Scientist: The site's most distinctive residue is a loop tyrosine, set between a leucine and a short acidic helix. It belongs to a Dickkopf N-terminal cysteine-rich domain-containing protein from Myxococcia.

The target: MATAHRPHRESPLRGALLRAAVALSLAGCTAPARPLGEECLYNDDCVDGLLCAARRCRAICRDARDCPAGWKCAALAQGGRSVCVETDHPAFCQYHSQCPPPQACGYDGLCRYPCREARDCGDFHSALRCDLDAGVCLWPQESAGAAP

The starting minibinder, with 94 residues: GDDDEEDAKEFREFIRENPKQVREILKNSKEARDFLLEILRKNKDKQEDILEDLYVNGVMDVQELYNLIDIVAFSGKESMELKRALYRVLKKYQ

Folding the sequences together gives this model.
Amino acid sequence: MATAHRPHRESPLRGALLRAAVALSLAGCTAPARPLGEECLYNDDCVDGLLCAARRCRAICRDARDCPAGWKCAALAQGGRSVCVETDHPAFCQYHSQCPPPQACGYDGLCRYPCREARDCGDFHSALRCDLDAGVCLWPQESAGAAP
Amino acid sequence: GDDDEEDAKEFREFIRENPKQVREILKNSKEARDFLLEILRKNKDKQEDILEDLYVNGVMDVQELYNLIDIVAFSGKESMELKRALYRVLKKYQ
């Protein structure tokens, strides 16, 4: 039985996707590699020696000596590699066991202090606020959607 | 609506059939990233399915999916909603 045919609608969103696909095909699939600190989506967006973590191209490291002063070498949640991050950056995770106690893996793939009520976060730092829906402590700027 | 569900279904089929092309399109086209966001907004009940398709078909790994959400979401609330959906997906795969 043939499916009922609806008149084709021209969706701006479908047109954008089609135009992007055509443009990508015509241009070849090469964009300039992104240097250290630039925003990225994929590891291969970044110049050799960098990985895309927390939306930025970051230097691969084996220990803190490979990182600038005031930075640390943080293991990624998968793949066995590590990148330099700012010293106060949360650890990356996929599972709670990857987080140093008393932290647990937050919904955002970063190790966070857990909370059940607003006052719980003050035990860790007076500026932290409990996101009651997520059950984790966040800095105020993170509650507004800023990256850590 | 019916058009929103059809858009989501077509995008999911495109992911499954053309994962390498989807990866390049999302890398290089803001229009494609905006399209993905619009699909996710209009199909909240399919957010997990779409994110799962991207993961299972090898379009993105875990960190790349978090990167994508940070790039596409307009607000902290949208970002949290999408990250929670991703978290639920990832729990299926340990």
């Amino acid at each position: 039985m043939a499916t009922a045919h609806r008149p084709h609608r021209e969706s701006p969103l479908r047109g954008a996707l089609l135009r992007a696909a055509v443009a990508l095909s015509l241009a070849g699939c090469t964009a300039p590699a992104r240097p250290l600190g630039e925003e990225c989506l994929y590891n291969d967006d970044c110049v050799d020696g960098l990985l895309c973590a927390a939306r930025r191209c970051r230097a691969i490291c084996r220990d803190a000596r490979d990182c600038p002063a005031g930075w640390k070498c943080a293991a990624l949640a998968q793949g066995g590699r590590s990148v330099c991050v700012e010293t106060d950056h949360p650890a990356f995770c996929q599972y709670h066991s990857q987080c140093p106690p008393p932290q647990a893996c937050g919904y955002d793939g970063l190790c966070r202090y857990p909370c059940r009520e607003a006052r719980d976060c003050g035990d860790f730092h007076s500026a932290l606020r409990c996101d009651l829906d997520a059950g984790v402590c966040l800095w105020p700027q993170e509650s507004a959607g800023a990256a850590p | 609506g019916d058009d929103d569900e059809e858009d989501a279904k077509e995008f999911r089929e495109f992911i499954r059939e053309n994962p390498k092309q989807v990866r390049e399109i999302l890398k290089n086209s803001k229009e494609a990233r905006d399209f993905l966001l619009e699909i996710l907004r209009k199909n909240k009940d399919k957010q997990e399915d779409i994110l799962e398709d991207l993961y299972v078909n090898g379009v993105m790994d875990v960190q790349e999916l978090y990167n994508l959400i940070d790039i596409v979401a307009f607000s902290g609330k949208e970002s949290m909603e999408l990250k929670r959906a991703l978290y639920r997906v990832l729990k299926k795969y340990q």

Colleague: That is target Tyr42, beside Leu41. Every structure and binding effect here is computed rather than measured.

Scientist: What does M60F/Q63L/R84N do to the binder?

Colleague: Predicted affinity falls sharply, and no reliable complex emerges. Loop residue Met60 originally touches target Leu41 and Tyr42, and Gln63 meets target Ala53. Arg84, in helix 6, pairs with target Asp131, a salt bridge that neutral asparagine cannot make.

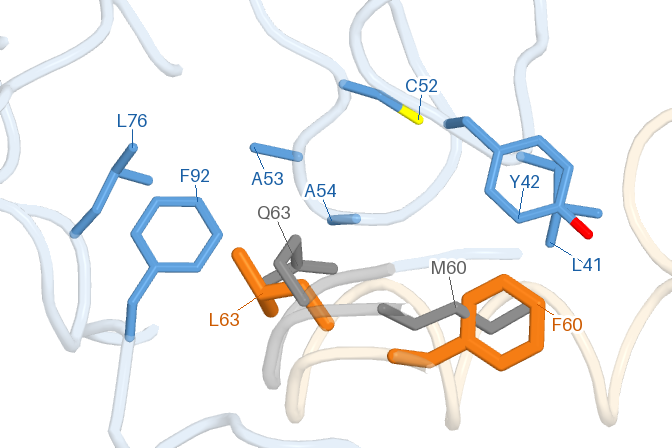
Q63L and M60F near target Leu41, Tyr42 and Ala53, with old side chains gray, new ones orange and target residues blue. Dashes in these pictures mark polar contacts in a single prediction; the text goes by what most predictions agree on, which may be fewer bonds.

Scientist: And Q21N/Y55A/E64R?

Colleague: It is predicted to bind much more weakly. Arg64, in helix 5, keeps glutamate's contact with target Tyr42 and adds a hydrogen bond to target Leu41's backbone. But the binder shifts, and its Arg23 leaves Tyr42. Ala55 loses tyrosine's faint contacts, while position 21 stays outside the interface.

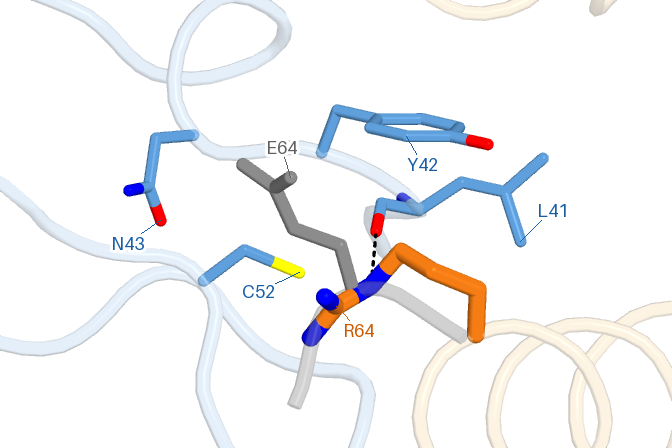
E64R with target Leu41 and Tyr42.

Scientist: How about E6A/E10I/K83Y?

Colleague: Predicted affinity drops steeply. The helix 1 positions hardly engage the target, and Tyr83, like lysine, lies against target Tyr107 and Asp108. Removing a positive charge beside that aspartate may hurt, though the contacts explain little.

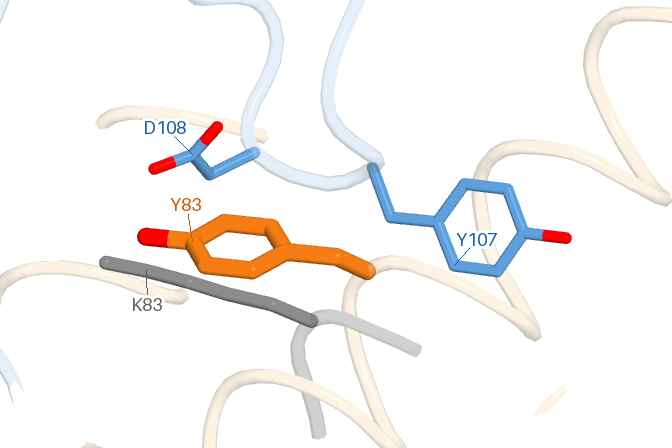
K83Y with target Tyr107 and Asp108.

Scientist: What about R23W/I25L/F35M?

Colleague: This mutant is predicted to bind far more weakly. In helix 2, Trp23 still touches target Tyr42 but loses arginine's backbone hydrogen bond to it and the salt bridge to target Asp44, a plausible cost. Leu25 and Met35 swap hydrophobic partners along the target's N-terminal helix.

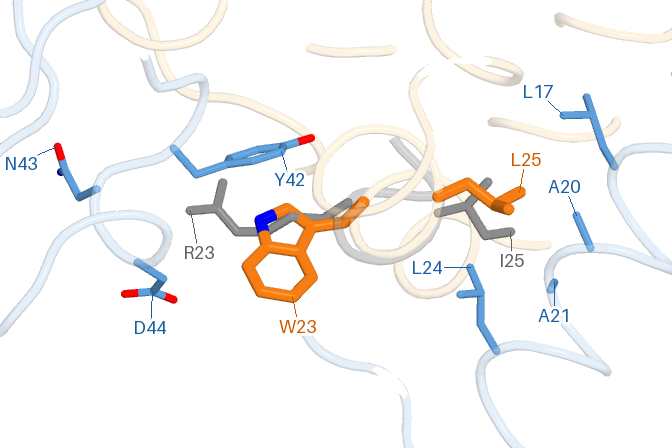
I25L and R23W with target Leu17, Ala20, Tyr42 and Asp44.

Scientist: And Q63G/K83D/Y87R?

Colleague: Predicted affinity falls a long way. Gly63 has no side chain to reach target Ala53. In helix 6, Asp83 loses contact with target Asp108, perhaps through repulsion, and Arg87 trades tyrosine's packing against target Gly106 and Tyr107 for backbone hydrogen bonds. The binder moves too.

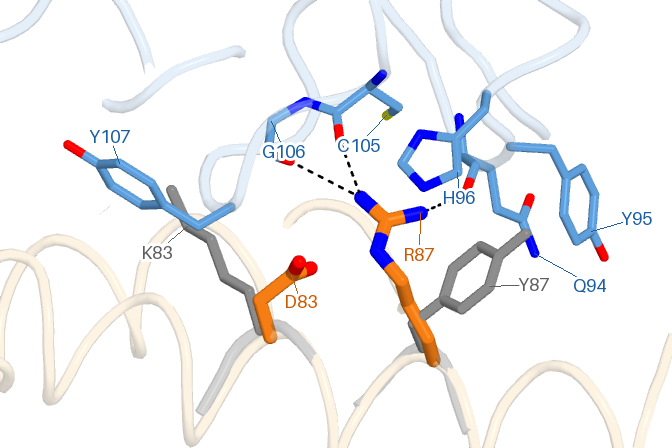
Y87R and K83D near target Gly106 and Tyr107, with the old binder laid onto the new pose.

Scientist: What happens with E31D/Y66L/Y93N?

Colleague: It is predicted to bind more weakly. In helix 5, Leu66 still touches target Asp108 but, lacking tyrosine's hydroxyl, loses the hydrogen bonds to the backbone of target Tyr107 and Gly109. The pose shifts, and positions 31 and 93 make little contact before or after.

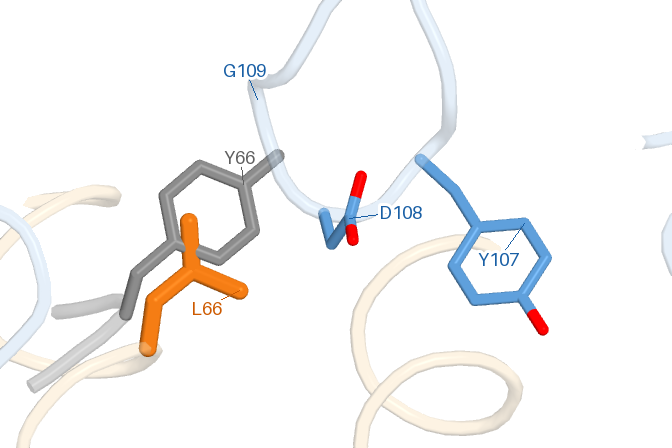
Y66L with target Tyr107, Asp108 and Gly109.

Scientist: And R23K/N67L?

Colleague: Predicted affinity plunges, with no dependable pose. Asn67, in helix 5, hydrogen-bonds to the backbone of target Leu41, Ala54 and Arg55, which a leucine side chain cannot do. That may be the cause, but Arg23 changes too.

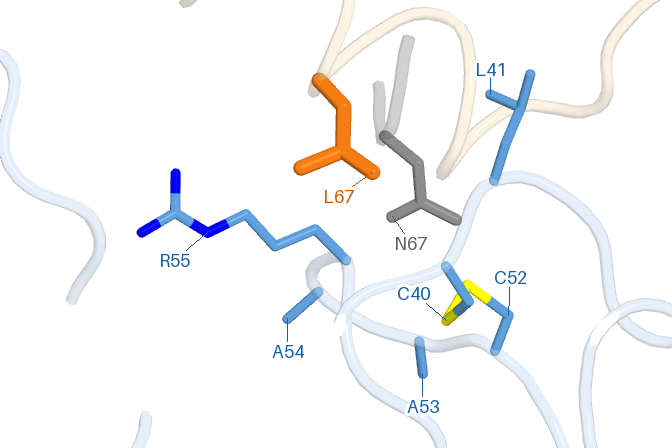
N67L near target Leu41, Ala54 and Arg55, with the mutant laid onto the earlier pose.

Scientist: How does F35R/D61N fare?

Colleague: It is predicted to bind more tightly, and replaces the starting design as the running best. In helix 3, Phe35 rests against target Leu13 and Leu17, whereas Arg35 only grazes target Pro12 and Ala16. Loop residue Asn61 loses aspartate's light touch on target Gln78. These contacts don't explain the gain.

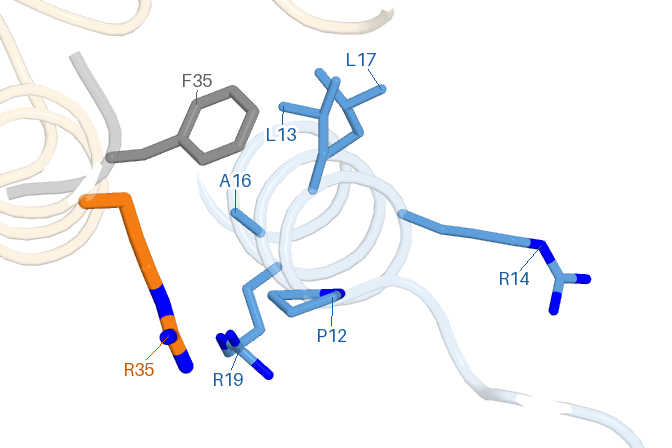
F35R with target Pro12, Leu13, Ala16 and Leu17.

Scientist: Building on that, V62I/Q63D/F74W?

Colleague: Predicted affinity rises, making this the running best. The binder shifts, and two marginal helix 5 positions engage. Ile62 meets target Gln78 through packing and a backbone hydrogen bond. Asp63 nestles against target Leu76 and Ala77 and hydrogen-bonds to the backbone of Ala77 and Gln78; a carboxylate suits backbone NH groups. Trp74 merely brushes target Ala146. Gripping the Gln78 loop probably helps, though no replacement is isolated.

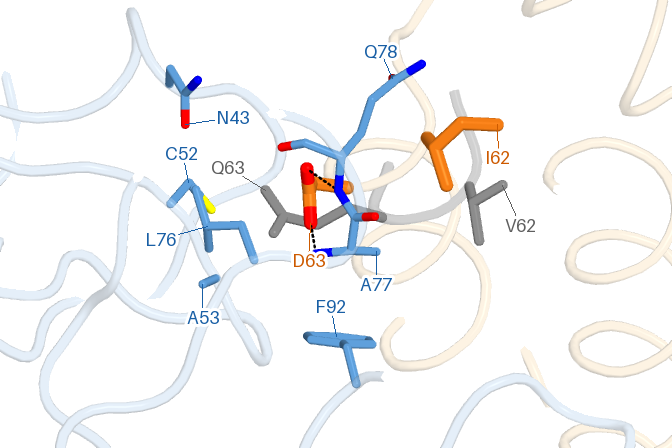
Q63D and V62I with target Leu76, Ala77 and Gln78.

Scientist: What about D3T/I39V/D63N?

Colleague: The mutant is predicted to bind more weakly. Asn63 leaves that loop for the backbone of target Cys52, and the pose shifts, suggesting that the carboxylate matters. However, Thr3 also loses aspartate's salt bridge to target Arg9. Val39 keeps isoleucine's contact with target Leu13.

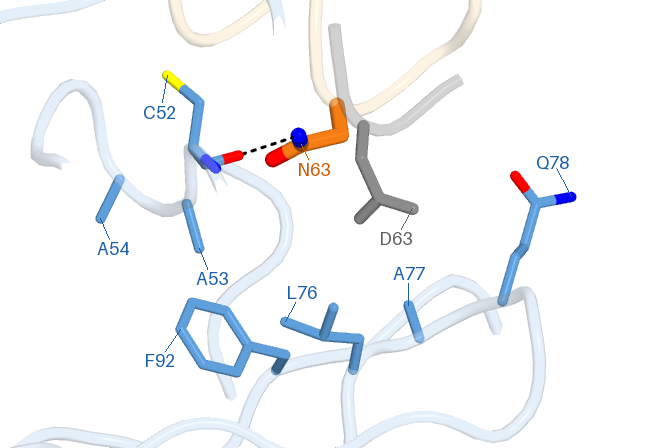
D63N with target Cys52, Ala77 and Gln78.

Scientist: And K27A/E31A/R84Y?

Colleague: Predicted affinity falls heavily, leaving no credible complex. In the running best, Lys27 pairs with target Asp45 and Glu31 with target Arg19, and alanine can form neither salt bridge. Tyr84 also removes a positive charge beside target Asp108.

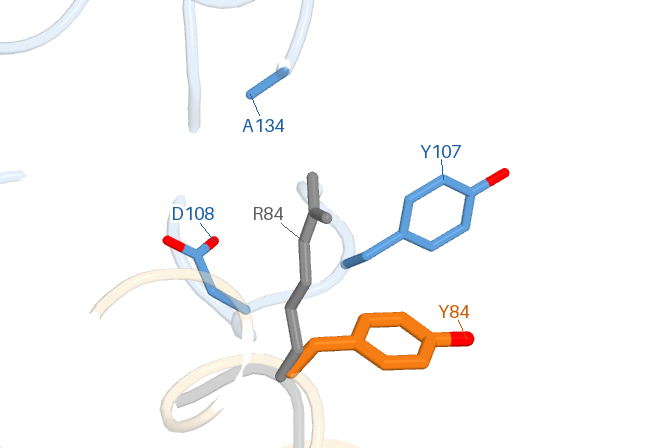
R84Y near target Tyr107 and Asp108, with the mutant laid onto the earlier pose.

Scientist: What of L36I/N61V?

Colleague: Binding is predicted to be far weaker, with no trustworthy pose. Leu36 only skims target Leu13, and Asn61 target Asn43 and Gln78, so contacts offer little explanation. Both new side chains branch near the backbone, which might strain helix 3 or the binder's loop.

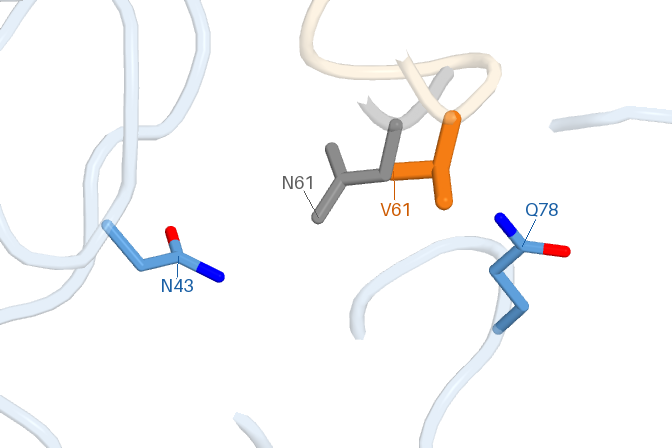
N61V with target Asn43 and Gln78.

Scientist: And L68M/G76D?

Colleague: Predicted affinity drops greatly, and the placement becomes uncertain. Leu68, in helix 5, lies against target Leu41, where flexible methionine may fit less well. Gly76 sits near target Glu142, so aspartate could bring crowding and repulsion.

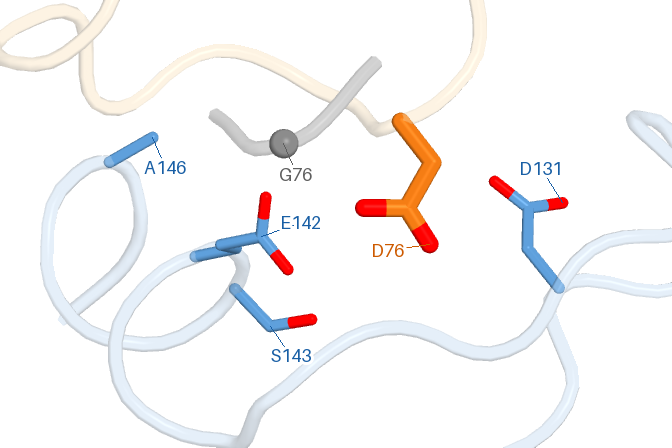
G76D near target Glu142 and Ser143, with the mutant laid onto the earlier pose.

Scientist: How about R35Q/I62V?

Colleague: It is predicted to bind much more weakly. Gln35 keeps target Pro12 and exchanges Ala16 for Leu13. The smaller Val62 loses isoleucine's hold on target Gln78, as does binder Tyr55, again suggesting that loop matters. Binder Arg23 also loses its salt bridge.

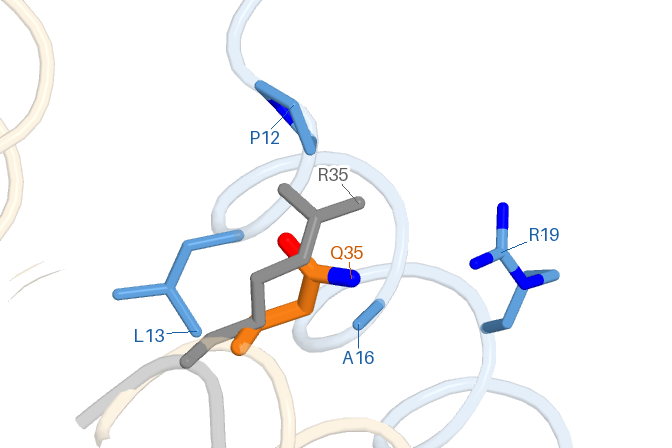
R35Q with target Pro12, Leu13 and Ala16.

Scientist: And A32D/K91N?

Colleague: Predicted affinity falls steeply, without a convincing pose. Ala32, in helix 3, borders target Leu13, Ala16 and Leu17, an oily patch likely to disfavor aspartate. Shorter Asn91 may also miss lysine's hydrogen bond to target Gln94's backbone.

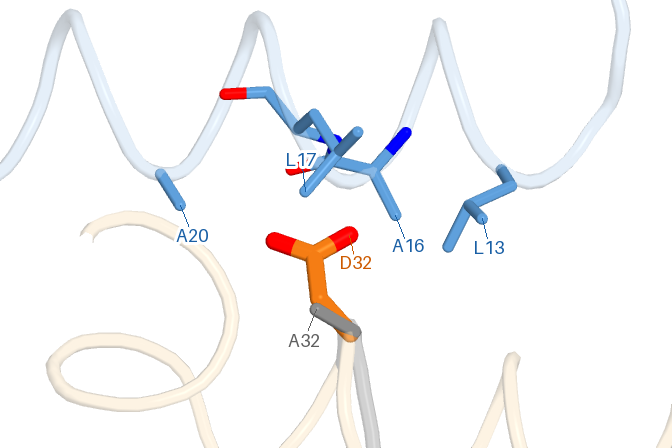
A32D near target Leu13, Ala16 and Leu17, with the mutant laid onto the earlier pose.

Scientist: What does D3V/L26K do?

Colleague: It is predicted to bind far more weakly, and no pose is reliable. Valine cannot keep Asp3's salt bridge to target Arg9. Lys26 puts a charge where leucine lightly touches target Leu41 and Tyr42, and might also disturb helix 2.

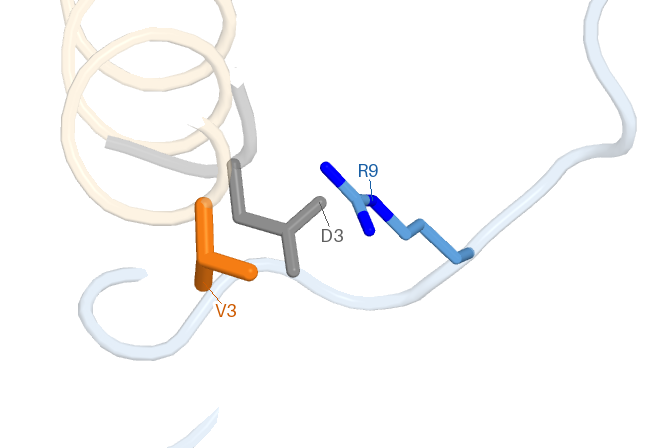
D3V near target Arg9, with the mutant laid onto the earlier pose.

Scientist: And E6D/R35Y?

Colleague: Predicted affinity is essentially unchanged, so the running best stays. Asp6 gives up a faint contact with target Arg9. Tyr35 keeps target Pro12 and loses Ala16, but removes a like charge near target Arg19, so the effects may cancel.

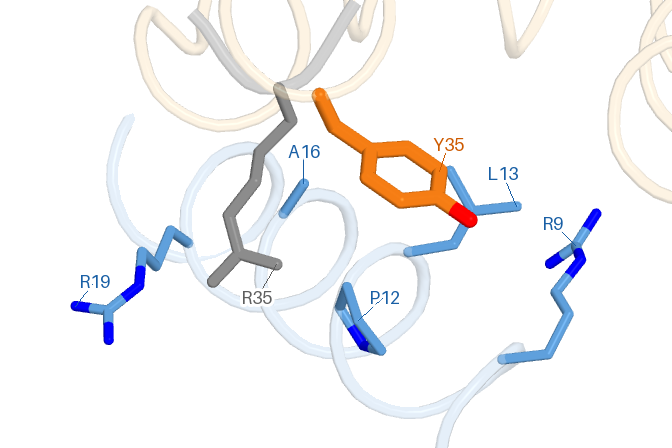
R35Y with target Pro12, Ala16 and Arg19.

Scientist: Which design is best overall?

Colleague: The one carrying F35R/D61N/V62I/Q63D/F74W. It is predicted to bind much more tightly than the start, with a confidently modelled interface.

Its sequence: GDDDEEDAKEFREFIRENPKQVREILKNSKEARDRLLEILRKNKDKQEDILEDLYVNGVMNIDELYNLIDIVAWSGKESMELKRALYRVLKKYQ

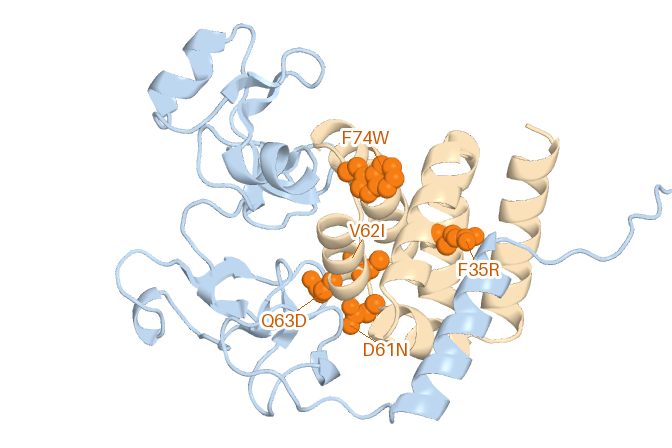
The final complex, with the target pale blue, the binder pale orange and side chains that differ from the start as orange spheres.

Scientist: So what does this target want from a binder?

Colleague: The predictions favor a helix 5 that combines hydrogen bonds to the target's backbone with hydrophobic packing. That means Ile62 and Asp63 at the Gln78 loop, Tyr66 near Asp108, and the amide of Asn67 with hydrophobic Leu68 and Ile71 around Leu41.

They also favor complementary charges: binder Arg23 and Lys27 at target Asp44 and Asp45, where both also touch Tyr42; binder Asp3 and Glu31 at target Arg9 and Arg19; and binder Lys83 and Arg84 beside target Asp108, with aromatic Tyr87 against target Tyr107. Binder position 35 appears to accept arginine or tyrosine.

They disfavor removing those charges or hydrogen-bonding groups, shrinking Ile62, and adding charge at binder positions 26, 32 or 76. Because every mutant combines replacements, each single-residue preference remains an inference.